Mutations in a Minibinder Against a Truncated Hemoglobin

The target was a group 1 truncated hemoglobin from Halomonadaceae.

Target sequence: MHVHRYATPLLLALWLTGCAAQDATQPSLYTRLGGMSTIDNVVENMLYRVADDPEVVVFFANTNIDHFAEAFATQLCDISDGPCQYDGPPMDRAHQHMGINDAHFNRVVEYLADAMEEEGVPLAEQNELLGRLAPLYEDIMRRQ

Starting binder sequence: SNSTALYLLAIFFLYDMFFYGGVSFETIEKEIFRLIEDAREKGEEEGLRMLENFYEFIKEEAAQ

All structures and binding outcomes described here were predicted computationally rather than measured.

The first mutant of the binder carried p.Ala5Asp, in helix 1, where alanine had rested against target His104. Predicted binding was improved. Asp5 only grazed target Ala103, His104 and Arg107, but its negative charge may have complemented the nearby arginine. This mutant became the best design so far.

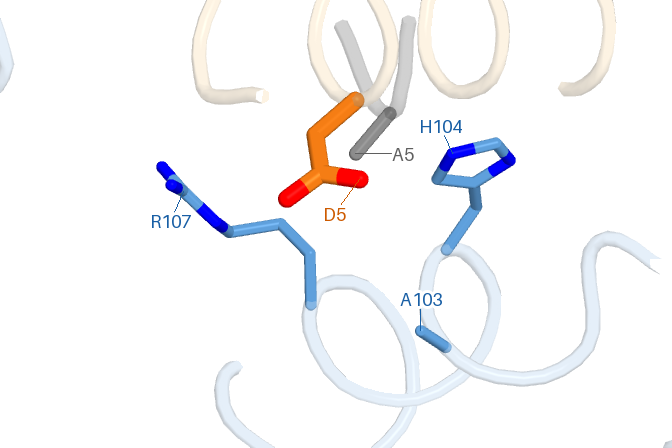
The p.Ala5Asp site with target Ala103, His104 and Arg107, showing the old side chain in gray, the new one in orange and target residues in blue. Only one of the repeated predictions is pictured each time, with dashes for its possible hydrogen bonds; the text goes by what most predictions agree on, which may be fewer bonds.

In helix 2, p.Leu35Met replaced a leucine that lay against target Phe59. Predicted binding was essentially unchanged. Methionine made only a glancing contact with Phe59, and binder Glu31 lost touch with target Asn62, suggesting that neither close contact was critical. Leucine was retained.

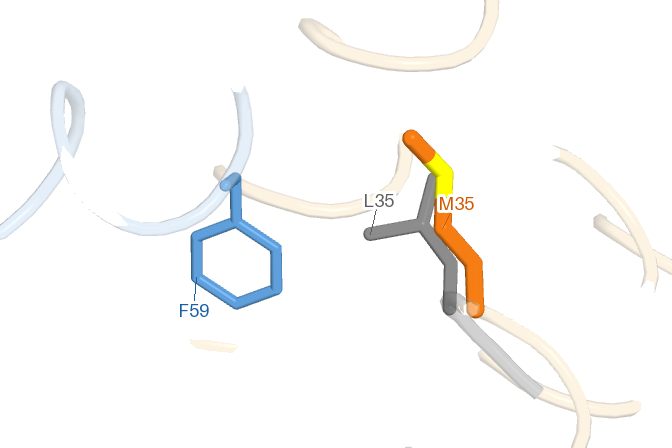
The p.Leu35Met site with target Phe59.

The mutation p.Glu61Asp shortened a helix 3 residue that touched target Pro89 and formed a salt bridge with target Arg93. Predicted affinity stayed about level. Aspartate lost the bridge and scarcely reached Pro89, so the ion pair probably contributed little. The mutation was not kept.

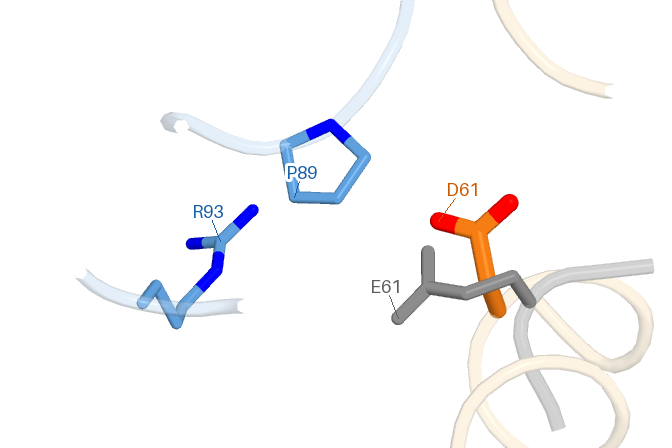
The p.Glu61Asp site with target Pro89 and Arg93.

The same p.Glu61Asp was then combined with p.Glu31Gln and p.Leu51Glu. Glu31 had contacted target Asn62, while Leu51, in helix 3, had just brushed target Gln144. The modelled interface deteriorated sharply, and the mutant was discarded. No reliable binding arrangement emerged. Because Asp61 and loss of the Asn62 contact had both been tolerated, suspicion fell on Glu51, whose charge may have disturbed the binder's own helical packing.

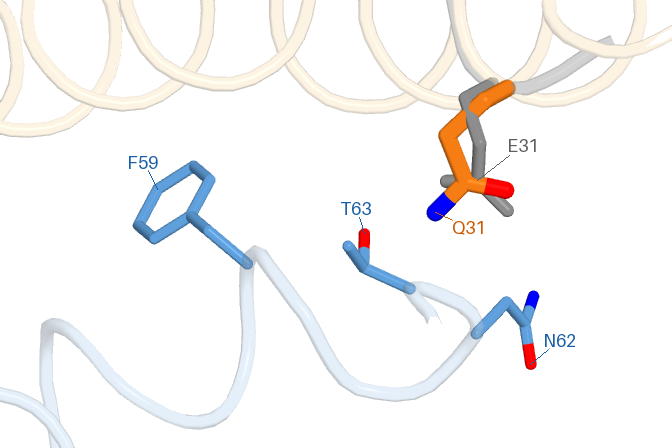
The p.Glu31Gln site with target Phe59, Asn62 and Thr63, with the mutant superimposed on the earlier design's pose.

Two helix 1 aromatics changed in p.Phe13His and p.Phe19Ile. Phe13 had nestled among target Leu47, Val50, Phe60 and Phe68, and Phe19 against target Gly88 and Pro89. Predicted binding was much weaker, and both phenylalanines stayed. The model could not place the mutant with confidence. A polar histidine plausibly suited the hydrophobic pocket poorly, although Ile19 may also have contributed.

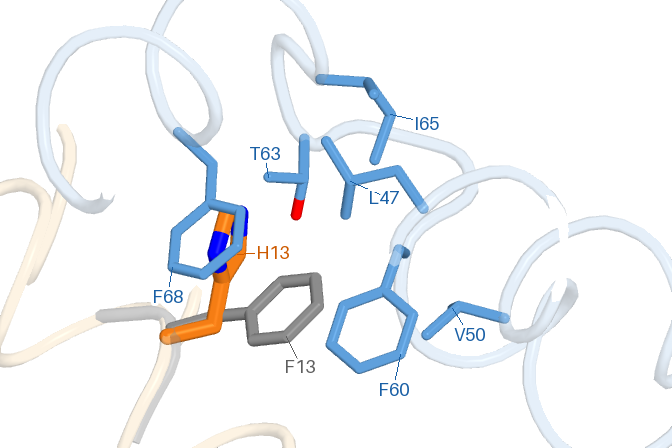
The p.Phe13His site with target Leu47, Val50, Phe60 and Phe68, with the mutant superimposed on the earlier design's pose.

A charge reversal, p.Glu46Lys, altered a helix 3 residue that lightly touched target Asn101 and His104. Predicted binding hardly changed. Lysine still skimmed His104, consistent with a peripheral site indifferent to charge. Glutamate remained.

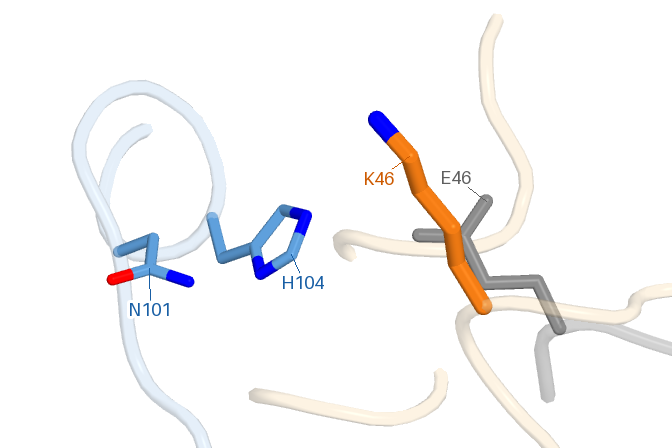
The p.Glu46Lys site with target Asn101 and His104.

In helix 2, p.Glu31Ser and p.Leu35Trp replaced the residues contacting target Asn62 and Phe59, respectively. This mutant was predicted to bind worse and was set aside. Its position on the target was uncertain. Tryptophan may have been too bulky where leucine and methionine had fitted, but its effect could not be separated from that of serine.

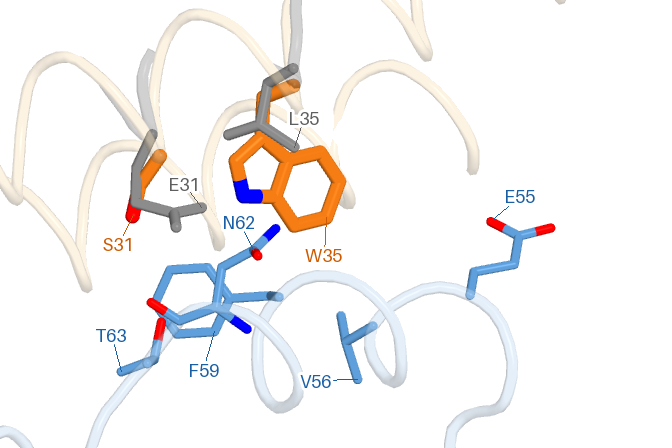
The p.Leu35Trp and p.Glu31Ser sites with target Glu55, Val56, Phe59, Asn62 and Thr63.

The next mutant combined p.Phe13Val, p.Met17Lys and p.Tyr20Asp in helix 1. Phe13 had occupied the hydrophobic pocket, and Met17 had touched target Thr63 and Phe68. Tyr20 had lain against target Ala71, Thr74, Gln75, Asp78 and Tyr86, hydrogen bonding to Asp78. Predicted affinity fell steeply, and none of the mutations was kept. No dependable complex was obtained. Each change was a plausible cause: valine offered less pocket-filling bulk, lysine brought charge toward an aromatic ring, and aspartate risked repelling target Asp78.

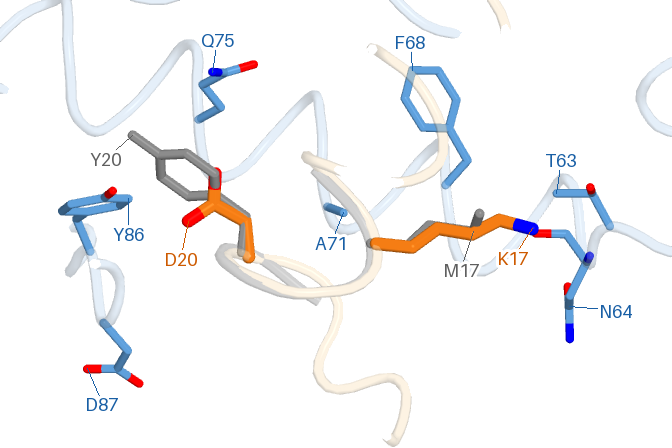
The p.Tyr20Asp and p.Met17Lys sites with target Thr63, Phe68, Ala71, Gln75 and Tyr86, with the mutant superimposed on the earlier design's pose.

The mutation p.Asp16Ala removed a helix 1 carboxylate that sat against target Phe68 and hydrogen bonded to target Gln75. The modelled interface improved. Alanine kept the Phe68 contact without the hydrogen bond. Binder Tyr15 gained a contact with target Tyr137 while losing its hydrogen bond to target Tyr86, and binder Phe54 reached target Ile140. Shielding a charge from water is costly, and alanine favors helices, so both effects may have outweighed the lost bonds. Ala16 joined Asp5 in the best design so far.

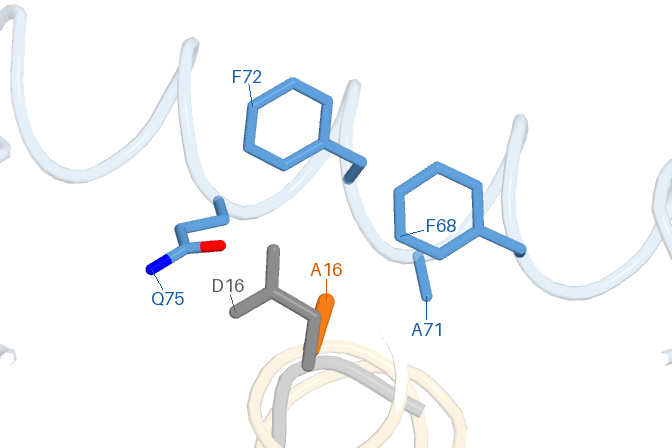
The p.Asp16Ala site with target Phe68, Ala71, Phe72 and Gln75.

Next came p.Ala10Lys and p.Gly21Ala. Ala10, in helix 1, had faced target Phe60, while the backbone of loop residue Gly21 had hydrogen bonded to target His67. Predicted binding was greatly reduced, so neither was adopted. The model found no convincing placement. Lysine may have forced a charge onto a hydrophobic surface, or alanine may have strained a turn that needed glycine's flexibility.

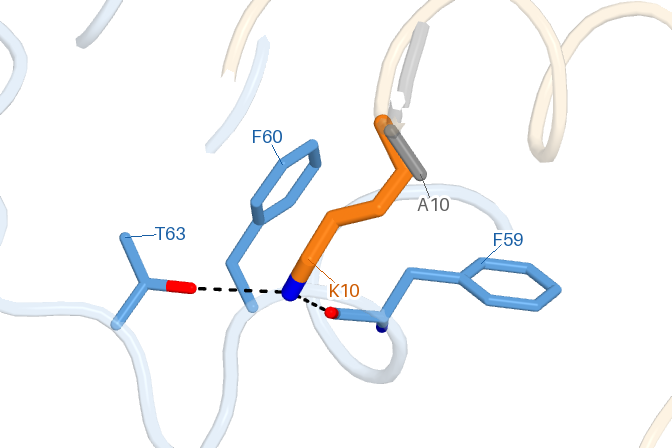
The p.Ala10Lys site with target Phe59, Phe60 and Thr63.

Another mutant paired p.Phe13Leu with p.Phe57Gln. Phe13 had been touching target Leu47, Phe60 and Phe68, and Phe57, in helix 3, target Arg143. Predicted affinity fell, and the pair was dropped. Leu13 retained both target phenylalanines but not Leu47, Gln57 still met Arg143, and binder Ala10 lost contact with Phe60. Looser hydrophobic packing was a possible cause, though neither mutation was tested alone.

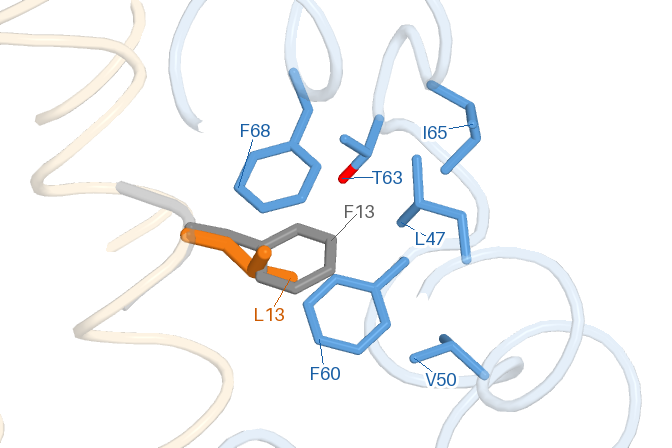
The p.Phe13Leu site with target Leu47, Val50, Phe60 and Phe68.

The same pocket residue was changed by p.Phe13Met, together with p.Glu61Gln at a site touching target Pro89. This mutant was predicted to bind better and became the best design so far. Met13 contacted target Phe60 and Phe68, and Gln61 hydrogen bonded to the backbone of target Asp92. Binder Phe18 also reached target Pro89, and binder Phe19 reached target Tyr86 and Met91. Methionine's partners were the same as leucine's, so its contacts alone did not explain the gain. Its flexibility, the new hydrogen bond or the added packing could have been responsible.

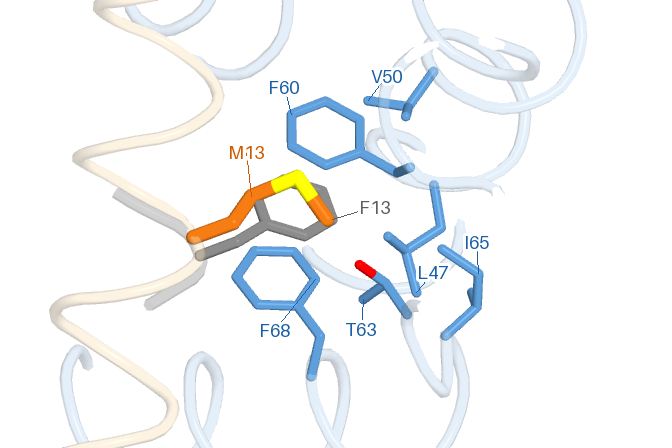
The p.Phe13Met site with target Leu47, Val50, Phe60 and Phe68.

Two aromatic residues were enlarged by p.Tyr15Trp and p.Phe54Trp. Tyr15, in helix 1, had contacted target Gln75 and Leu136, and Phe54, in helix 3, target Ile140. Predicted binding was far weaker, and neither mutation was retained. Both tryptophans settled against Ile140, while binder Arg49, Glu60 and Gln64 lost their interactions with target Met141, Arg143 and Pro90, respectively. The larger rings may have crowded each other and displaced helix 3.

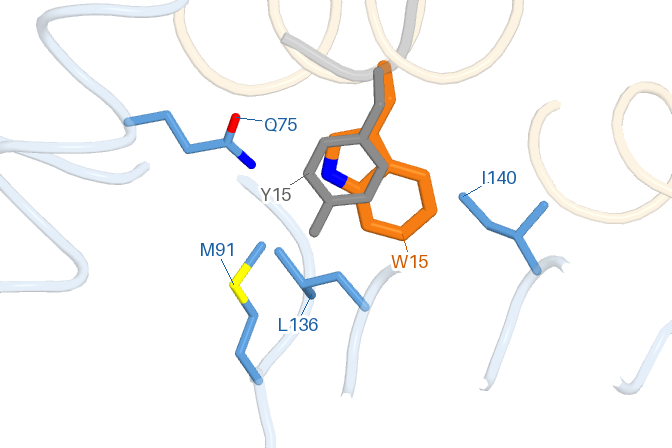
The p.Tyr15Trp site with target Gln75, Met91, Leu136 and Ile140.

The mutations p.Leu8Phe, p.Ala10Leu and p.Phe57Thr were introduced together. In the best design so far, Leu8 had touched target Asn106, Ala10 target Phe60, and Phe57 target Arg143. Predicted affinity rose, and all three were carried forward. Phe8 fitted among target His104, Phe105, Val108, Tyr137 and Met141, Leu10 spread across target Val56, Phe59 and Phe60, and Thr57 barely reached target Asp139. Binder Asp5 gained a salt bridge with target Arg107, although binder Leu6 and Tyr7 left target Phe59. Fuller coverage of the hydrophobic surface by helix 1 probably helped, but the individual contributions were unresolved.

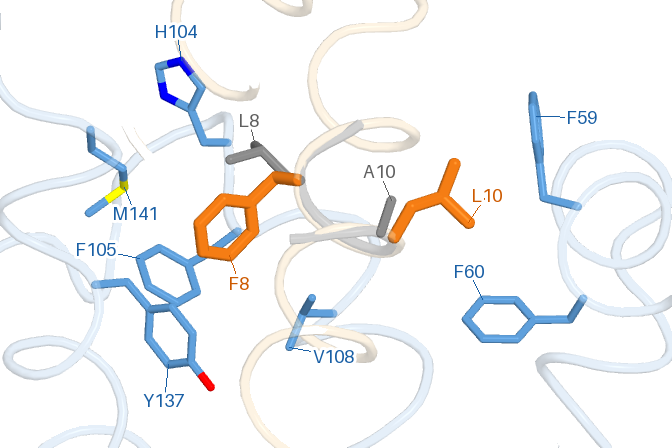
The p.Leu8Phe and p.Ala10Leu sites with target Phe59, Phe60, His104, Phe105, Val108, Tyr137 and Met141.

The single mutation p.Phe8Trp enlarged the ring newly seated between target His104, Phe105, Val108, Tyr137 and Met141. The modelled interface deteriorated markedly. Tryptophan held only Tyr137 and Met141, binder Thr4 left His104, and the salt bridge from binder Asp5 to target Arg107 broke. The indole was probably too large for the pocket and shifted the start of helix 1. Phe8 stayed.

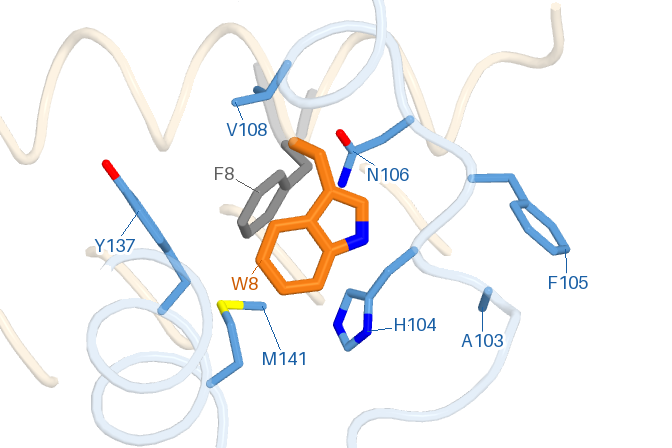
The p.Phe8Trp site with target His104, Phe105, Val108, Tyr137 and Met141.

A further mutant carried p.Asp5Glu, p.Met17Asn and p.Glu31Asp. Asp5 had been paired with target Arg107, Met17 had lain against target His67 and Phe68, and Glu31 had grazed target Phe59, Asn62 and Thr63. Predicted binding was severely reduced, and the mutant was rejected. Glu5 touched Arg107 without a salt bridge, Asn17 left His67 but touched Phe68 and hydrogen bonded to its backbone, and Asp31 made no consistent contact. The new hydrogen bond apparently did not compensate for the lost ion pair and nonpolar packing.

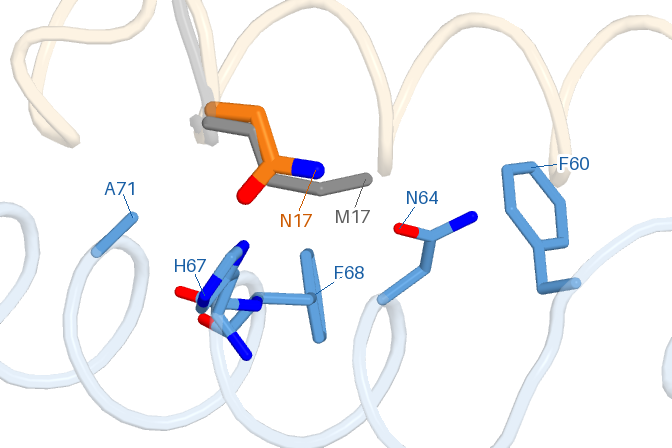
The p.Met17Asn site with target Phe60, Asn64, His67, Phe68 and Ala71.

The mutations p.Leu9Ile, p.Met13Ile and p.Gln61Met were also combined. Leu9, in helix 1, had contacted target Arg107, Val108 and Tyr111, Met13 target Val50, Phe60 and Phe68, and Gln61 target Pro90. This mutant was predicted to bind much worse and was not kept. Among target residues, Ile9 exchanged Tyr111 for Val56, Ile13 exchanged Val50 for Phe59, and Met61 moved to Met91. Binder Asp5 again lost its salt bridge. Isoleucine branches near the backbone and may have seated helix 1 poorly, although Met61 could not be excluded as a cause.

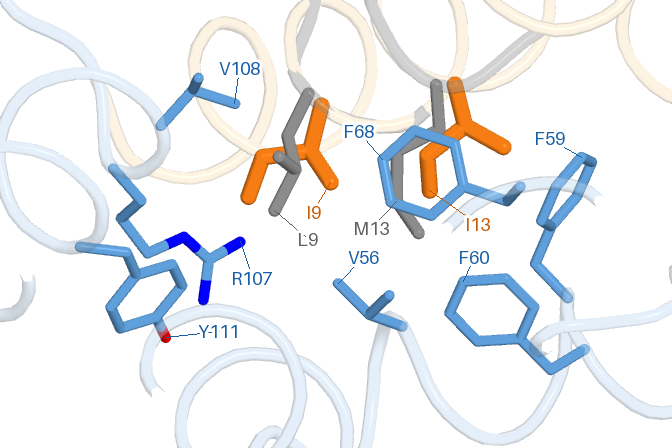
The p.Met13Ile and p.Leu9Ile sites with target Val56, Phe59, Phe60, Phe68, Arg107, Val108 and Tyr111.

The best design overall carried p.Ala5Asp, p.Leu8Phe, p.Ala10Leu, p.Phe13Met, p.Asp16Ala, p.Phe57Thr and p.Glu61Gln. Its interface was modelled with confidence, and its predicted binding was far stronger than that of the starting design.

Final binder sequence: SNSTDLYFLLIFMLYAMFFYGGVSFETIEKEIFRLIEDAREKGEEEGLRMLENFYETIKEQAAQ

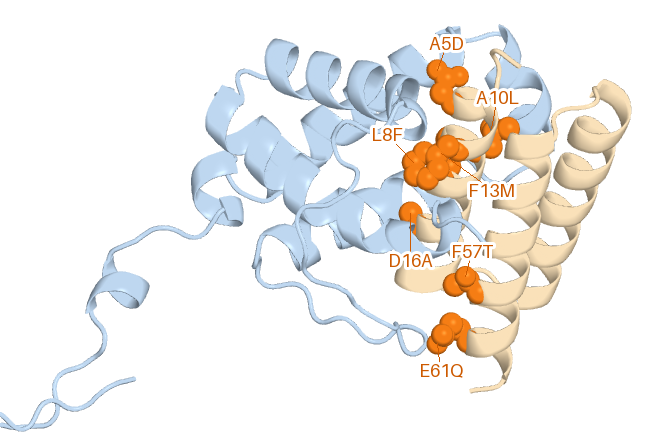
The final complex, with the target in pale blue, the binder in pale orange and side chains that differ from the start as orange spheres.

For this target, the predictions favored a binder whose first helix presented a closely fitted hydrophobic face. They preferred phenylalanine at binder position 8 beside target Phe105 and Tyr137, leucine at 9 and 10 against target Val108 and Phe60, respectively, and flexible methionine at 13 and 17 around target Phe68. Position 16 suited a small, uncharged alanine, and binder Phe12 remained against target Phe72 and Leu133. Polar interactions flanked this face, with binder Asp5 pairing with target Arg107 and binder Tyr20 hydrogen bonding to target Asp78. Helix 3 added support around target Ile140. Several of these preferences came from combined mutations and remained tentative.

The predictions argued most directly against tryptophan at binder position 8 and aspartate at 16. Combined mutants also cautioned against tryptophan at 15, 35 and 54, polar or charged residues at 10, 13, 17 and 51, aspartate at 20, and side chains branched near the backbone at 9 and 13.